Engineer: The target is a bacterial anti-sigma factor antagonist, with this sequence: MLFASLVQKVMNPNPMKVHVDKDTVVVTGVTELVAANSFAFRDQVRATMSDSQRHIEIDLSGIHFIDSSGLGALIGLHKTTRGRNGLVRLLNPTPQVEQILQLTRTSRLFEVVKRAATSLPPA

The starting binder is a nanobody: QVQLQESGGGLVQAGGSLRLTCALSERIFRDYDVGWFRQPPGKEREFVASLGVRTGRPHYTDSVKGRFTISRDNAENTLYLQMNSLKTEDTAVYYCAAGVDGLFYNEDFILYWGQGTQVTVSS

A model of the two together, with the target as the first chain:
């Protein structure tokens, strides 16, 4: 138990996946966007963009909080897509994240989308 | 689209004064902190001064306190930077900017930039 707990803590990385779908870089599996990972998050997304990509799509459904560093990373990606005549699409932000975007008056920088991914019905 | 336009830069002797002007849209004055950054030759762009959108309070970097005054004219949608007692180290390109409420000091949170105006202070 204690050894397995320590190993889980050390081996609990953010399992972000980044892939290309035509002109869009698609990001899934993000569980946090805070000071500890926001710089690496932005850099990994930008490194995945070739000249063929101008849009970024980020699944925010697993994120319950962002800090100022996380917001800064999203704004930085917005600036990148603006220079390529594209946009950042934020999928399914949680209410907490949506409130932060509204309070900072940054929601208009992004395309906020609520998609019904095939939802599992309640058991 | 042009949302911020600076003017008033030029050449001035040390000890002299200049007033920079920035024309902004009403929407920018309503929604965002506004202020000035500068880029000295061969250095990174740095914060100079800002006005809080909700508070109206000015903030200054330490090196300009007591010499520079930021102000606004809401009827004319105009931002000013009065620069007195100029020093050669004030030589830079000055940028008018608008950014997220309370985060203007951090360039990552600047959403709109002017084109820049050159200020040169000769000894």
């Amino acid at each position: 138990m204690l050894f397995a707990s320590l190993v889980q803590k050390v081996m609990n990385p953010n399992p972000m996946k980044v892939h290309v779908d035509k002109d869009t870089v698609v990001v899934t599996g993000v569980t946090e966007l805070v000071a500890a990972n926001s710089f690496a998050f932005r850099d990994q997304v930008r490194a995945t963009m070739s000249d063929s990509q101008r849009h970024i799509e980020i699944d925010l459904s697993g994120i319950h909080f962002i800090d100022s560093s996380g917001l800064g990373a999203l704004i930085g990606l917005h600036k990148t897509t603006r220079g390529r005549n594209g946009l950042v699409r934020l999928l399914n932000p949680t209410p907490q994240v949506e409130q932060i975007l509204q309070l900072t008056r940054t929601s208009r920088l992004f395309e906020v989308v609520k998609r019904a991914a095939t939802s599992l019905p309640p058991a | 689209q042009v949302q911020l336009q600076e003017s008033g830069g030029g050449l001035v002797q040390a000890g002299g004064s200049l007033r920079l002007t920035c024309a902004l849209s009403e929407r920018i004055f309503r929604d965002y902190d506004v202020g000035w950054f500068r880029q000295p030759p061969g250095k990174e762009r740095e914060f100079v001064a800002s006005l809080g959108v909700r508070t109206g309070r000015p903030h200054y970097t330490d090196s300009v306190k007591g010499r520079f005054t930021i102000s606004r004219d809401n009827a004319e949608n105009t931002l000013y930077l009065q620069m007195n007692s100029l020093k050669t180290e004030d030589t830079a390109v000055y940028y008018c900017a608008a950014g997220v409420d309370g985060l203007f000091y951090n360039e990552d949170f600047i959403l709109y930039w002017g084109q820049g105006t050159q200020v040169t202070v000769s000894s």

How does it sit?

Analyst: Structures and effects here all come from computed predictions, with nothing measured in a lab. Numbering runs sequentially along each chain.

In the binder's CDR3 loop, F109 lies against the target's helical residues S68, L71, G72 and I75. Binder L111 meets target I75 and L109, and V100 meets target T104. Binder I110 and L111 make backbone hydrogen bonds to target K79 and R82, respectively. In CDR1, D31 and Y32 rest against the target's loop residue R105, with D31 forming a salt bridge. Binder R27 and R30 sit near the like-charged target R108.

Engineer: Take V100->T, at the valine touching target T104. Does this variant hold on as well as before?

Analyst: No, it is predicted to hold less well, and its placement becomes uncertain. Threonine has valine's shape but trades a methyl for a hydroxyl, so this spot probably prefers a nonpolar group.

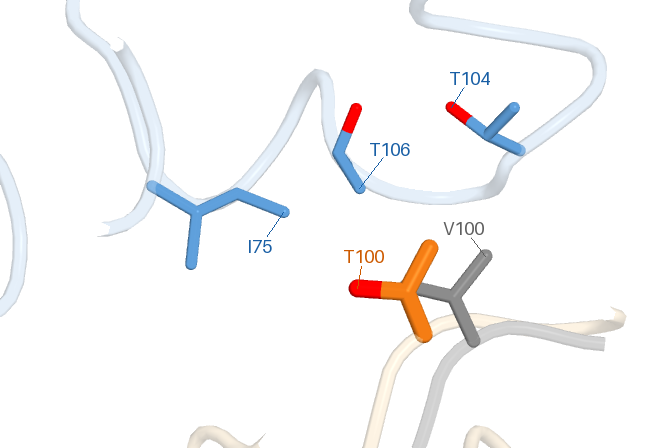
V100->T near target I75, T104 and T106, with the old side chain gray, the new one orange and the target's residues blue. Only one of the repeated predictions is pictured each time, with dashes for its possible hydrogen bonds; some don't hold up in repeat predictions, and the text doesn't count them.

Engineer: Binder L111 touches target I75 and L109 and hydrogen-bonds to R82. Does L111->M make a weaker binder?

Analyst: Yes, weaker in the prediction, with no reliable docking. Methionine is also hydrophobic, but its flexible, unbranched chain may fit this patch less snugly.

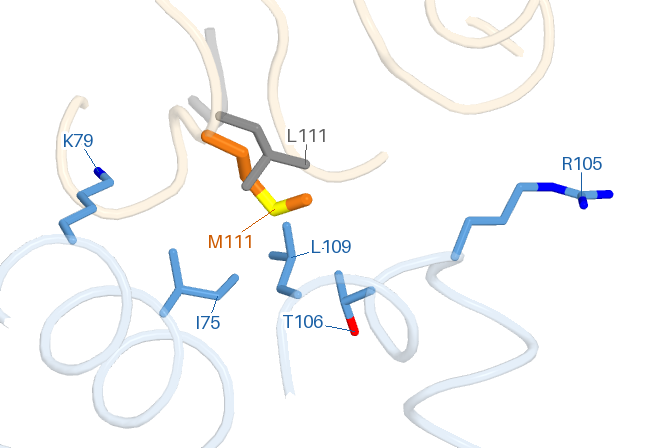
L111->M with target I75, K79, T106 and L109.

Engineer: Does Y32->Q, replacing the ring against target R105, make the binder stickier?

Analyst: No, less sticky by prediction. Glutamine replaces the aromatic ring with a flexible amide, but the binding arrangement is too uncertain to show why that hurts.

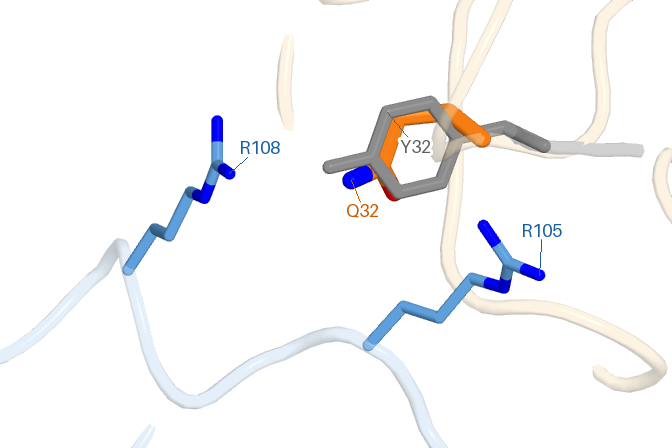
Y32->Q beside target R105 and R108.

Engineer: Binder D108 grazes target I75 and K79, and I110 bonds to K79 through the backbone. How does D108->Y + I110->R compare with the running best?

Analyst: It is predicted to bind worse, with no dependable pose. Removing an acid and adding a base near a target lysine could be electrostatically unfavorable, though neither swap can be blamed individually.

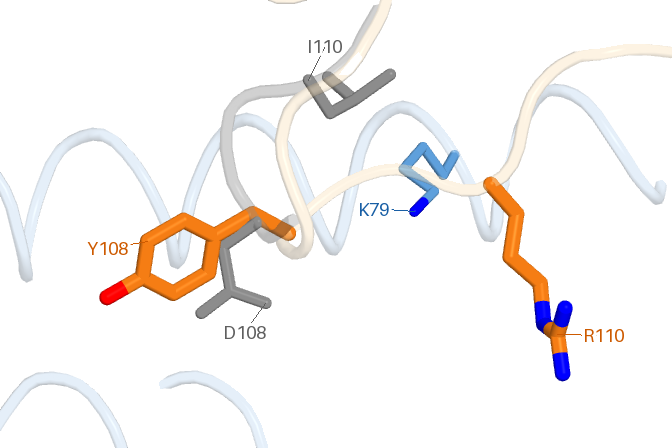
D108->Y + I110->R near target K79.

Engineer: F109->Y + I110->F changes the ring lying on target S68, L71, G72 and I75, plus the neighbor bonded to K79. Is binding up, down or flat?

Analyst: Down, as computed, and the binder has no clear placement. Glycine leaves room on a helix for a close-fitting ring, where an added hydroxyl might be awkward. The bulkier residue at 110 could equally be responsible.

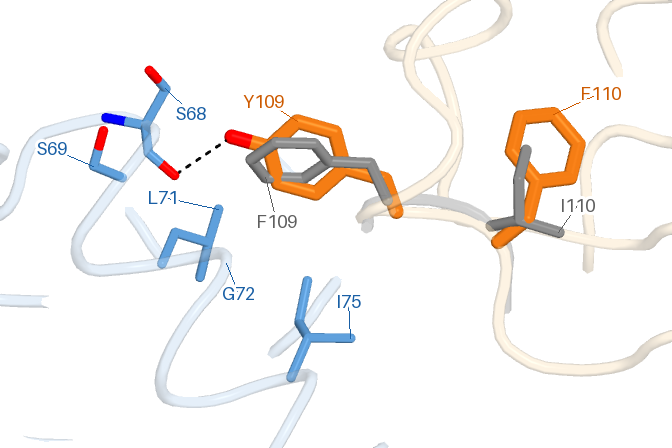
F109->Y + I110->F with target S68, L71, G72 and I75.

Engineer: Neither F29 in CDR1 nor P58 in CDR2 keeps steady contact with the target. Does F29->L + P58->T hold on as well as before?

Analyst: Yes, and it is predicted to hold even better, becoming the running best. The new residues make no steady contact either, so contacts don't explain the gain. A smaller side chain and the removal of a rigid proline might let the loops settle differently.

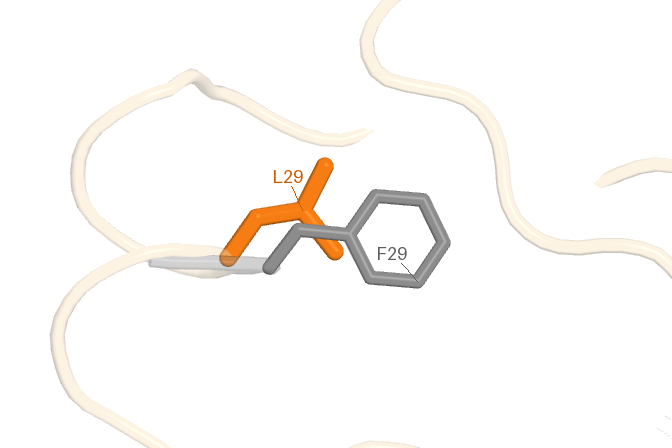
F29->L, with no target residue close enough to draw.

Engineer: D101 and L103 in CDR3 also lack lasting target contacts. Does D101->E + L103->F weaken binding?

Analyst: No, predicted binding is stronger, and both swaps join the running best. F103 now reaches target S68, while E101 has no steady partner. The larger ring plausibly extends the contact surface, but the swaps arrive together and share the credit.

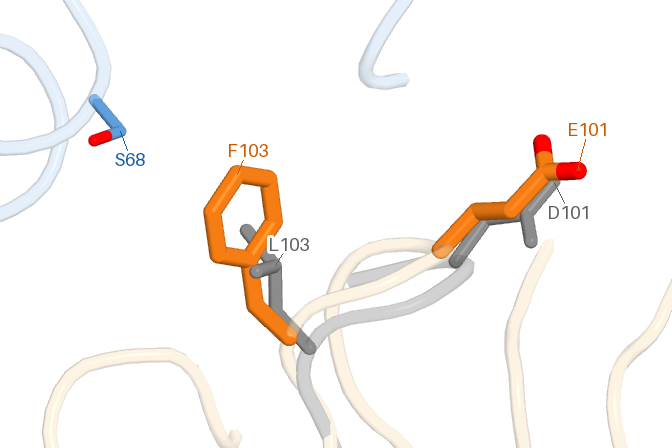
L103->F + D101->E with target S68.

Engineer: Does I110->Q alone, at the backbone link to target K79, make it stickier?

Analyst: No, it is expected to be far less sticky, and no trustworthy pose remains. Glutamine can make the same backbone bond, so I infer that isoleucine's branched, nonpolar side chain supports the loop's shape. That would also fit the losses in the pairs containing arginine or phenylalanine here.

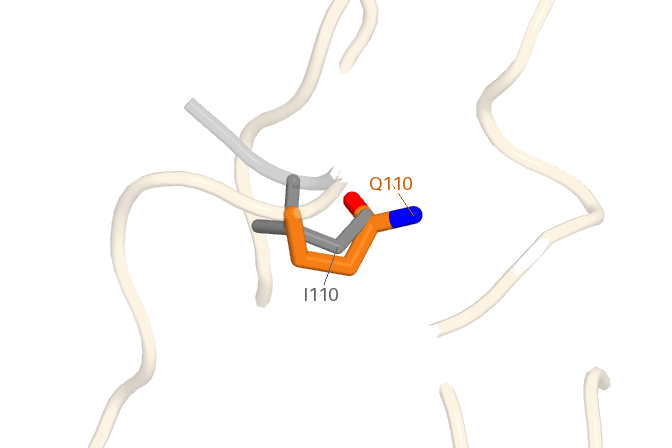
I110->Q, with no target residue near enough to show.

Engineer: Binder R30 has no steady target contact in the running best. How does R30->D compare?

Analyst: It binds comparably in the prediction and isn't kept. D30 only brushes target R105. Binder L111 regains its bond to target R82, absent in the running best, while R27 and V100 lose their packing with target R108 and T104. Position 30 seems too peripheral for a charge reversal to matter much.

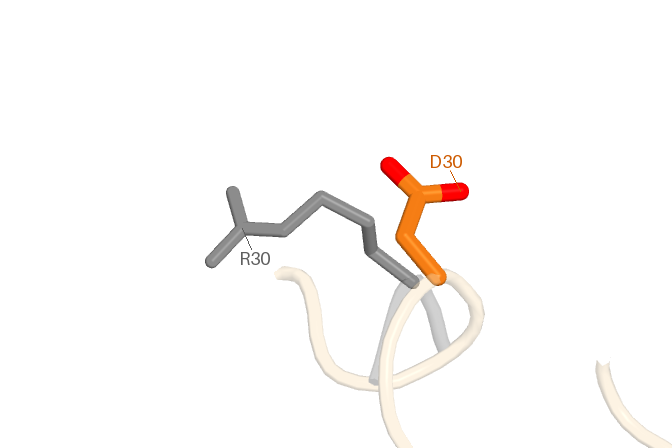
R30->D, with the old binder laid onto the new pose and no target residue in drawing range.

Engineer: Binder Y32 now both leans on target R105 and hydrogen-bonds to its backbone. Up, down or flat for Y32->F?

Analyst: Flat, by prediction, so tyrosine stays. F32 has no steady target contact, and binder D31 stops packing against R105. However, E101 gains a salt bridge to R105, and V100 and F103 pick up target T106 and T104. These may offset the losses.

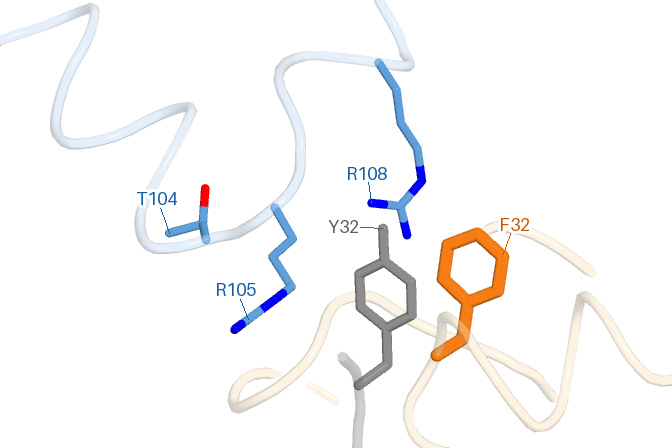
Y32->F with target T104, R105 and R108.

Engineer: Y32->R + Y112->S replaces that same tyrosine and a CDR3 one that skims target L109. Does it hold on as well?

Analyst: Yes, just as well in the prediction, leaving the running best unchanged. R32 keeps the bond to the backbone of target R105, S112 has no steady contact, and binder V100 shifts from target T104 to T106. Neither ring appears essential in this setting.

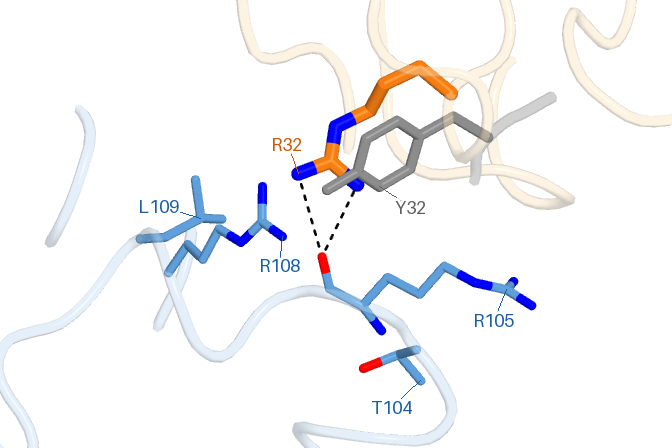
Y32->R near target T104, R105, R108 and L109.

Engineer: Y32->M + V100->L alters the contacts with target R105 and T104. Is this a weaker binder?

Analyst: Yes, it is modelled as weaker. M32 only grazes target R108, while L100 reaches I75, T106 and L109. Binder D31 and E101 gain salt bridges to target R108 and R105, but F103 leaves S68. The longer leucine may be displacing the rest of CDR3.

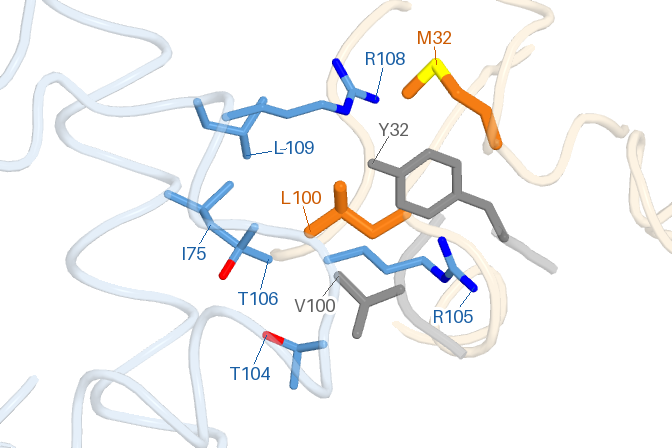
V100->L + Y32->M with target I75, T104, R105, T106, R108 and L109.

Engineer: Does V100->L by itself, again at the T104 contact, make it stickier?

Analyst: No, predicted stickiness falls, so leucine is enough to cause a loss. L100 meets target T106, and binder D31 bridges to R108, but target R105 loses D31's packing and Y32's hydrogen bond. Together with the threonine result, this suggests position 100 needs to be both compact and nonpolar.

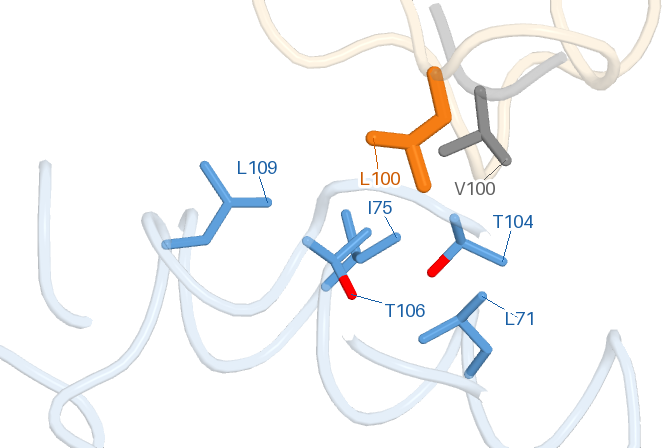
V100->L among target L71, I75, T104, T106 and L109.

Engineer: Binder R30 and CDR2's R57 have no steady partners on the target. How does R30->S + R57->I compare with the running best?

Analyst: Predicted binding is about the same, and the pair isn't kept. Neither new residue engages the target, though binder D31 trades packing against R105 for a salt bridge to R108. Shedding positive charge away from the contact surface apparently offers little, even against this arginine-rich site.

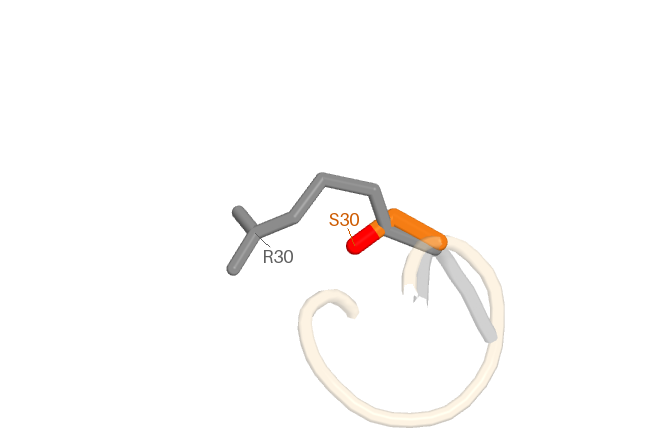
R30->S, with the old binder overlaid on the new pose and no target residue close enough to draw.

Engineer: Binder V100 touches target T104, and E107 in CDR3 now has a backbone hydrogen bond to target K79. Up, down or flat for V100->S + E107->Y?

Analyst: Far down in the prediction, with no credible docking. Serine gives up valine's nonpolar bulk, echoing threonine, and tyrosine removes an acid near K79. Either or both could contribute.

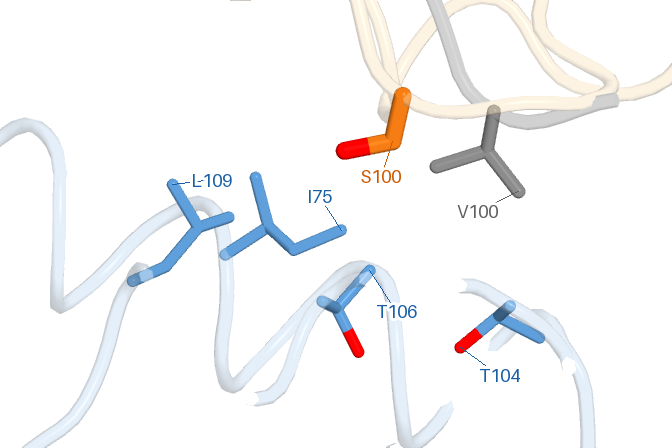
V100->S with target I75, T104, T106 and L109.

Engineer: Binder R27 lies against target R108 despite their like charges, and Y112 skims target L109. Does R27->K + Y112->K hold on as well?

Analyst: No, it is expected to hold less well. Neither lysine finds a steady contact, and binder D31 and Y32 lose their packing with target R105, although E101 bridges to it. Arginines can stack their flat ends in a way lysine cannot, and K112 adds charge near a basic surface. Both explanations are tentative.

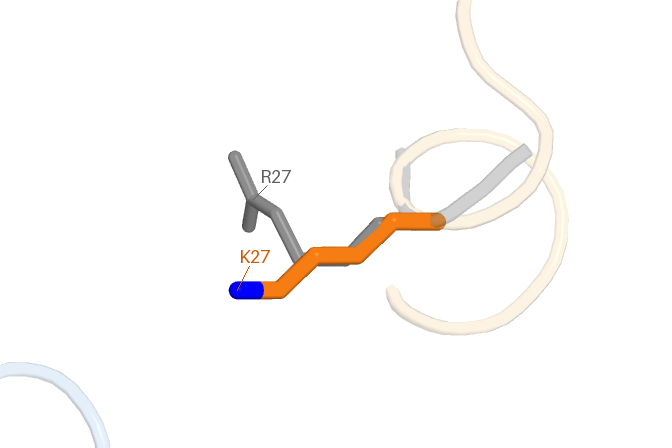
R27->K, with the old binder placed on the new pose and no target residue near enough to show.

Engineer: Does Y32->L, replacing the tyrosine that rests on and bonds to target R105, make a weaker binder?

Analyst: No, a stronger one by prediction, and it becomes the running best. L32 only brushes target R108. Binder E101 bridges to R105, L111 bonds to R82, V100 moves from T104 to T106, and R27 leaves the like-charged R108. Similar shifts occur in variants that don't improve, so contacts alone don't explain this. Leucine may suit the binder's own loop packing better than the other residues tried here.

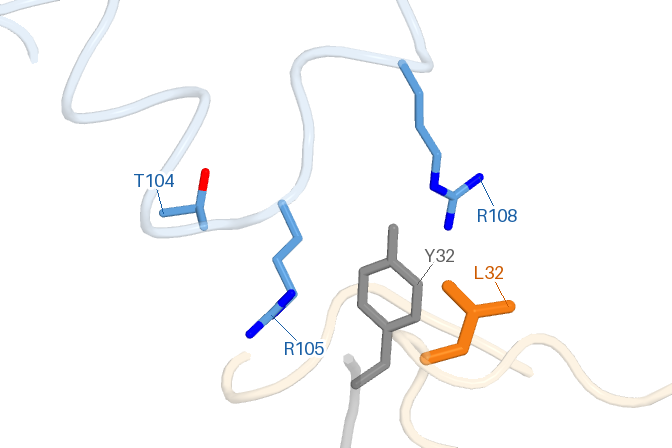
Y32->L with target T104, R105 and R108.

Engineer: Binder Y112 now rests against target R82, and I110 still bonds to K79. Does I110->H + Y112->R make it stickier?

Analyst: No, far less sticky as modelled, with no settled placement. Losing isoleucine again is a likely cause, and an arginine facing target R82 may add repulsion, but the pair doesn't separate them.

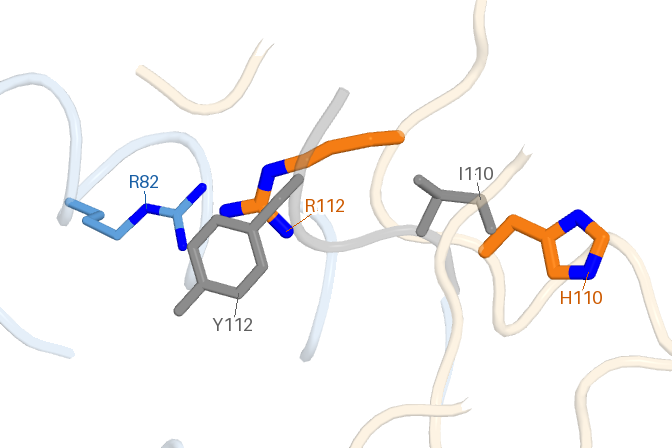
I110->H + Y112->R beside target R82.

Engineer: Which design is best overall?

Analyst: The one carrying F29->L + Y32->L + P58->T + D101->E + L103->F. It is predicted to bind far better than the start, with a confidently modelled interface: QVQLQESGGGLVQAGGSLRLTCALSERILRDLDVGWFRQPPGKEREFVASLGVRTGRTHYTDSVKGRFTISRDNAENTLYLQMNSLKTEDTAVYYCAAGVEGFFYNEDFILYWGQGTQVTVSS

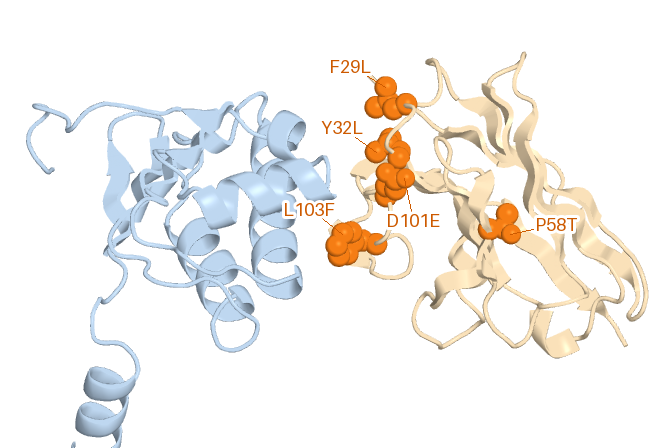
The final complex, with the target pale blue, the binder pale orange and the side chains that differ from the start as orange spheres.

Engineer: So what does this target want from a binder?

Analyst: The predictions favor a nonpolar CDR3 core with acids around it. Binder F109 covers target S68, L71, G72 and I75, and L111 meets target L109. A compact V100 sits against target T106, with the F103 ring against T104. The backbone at binder 108 and 110 bonds to target K79, and at 111 to R82, which Y112 also touches.

Around that core, binder D31, E101 and D108 form salt bridges with target R108, R105 and R42, respectively. Binder R54 lies against R105 despite their like charges. Leucine is favored at 32, and so is the L29 and T58 pair, all with little direct contact, while position 30 is tolerant.

The predictions argue against polar or larger residues at 100, methionine at 111, glutamine at 32 and replacing I110, where every variant loses. Changing F109, removing the acids at 107 or 108, and adding positive charge at 112 also look risky, though that evidence comes only from paired swaps.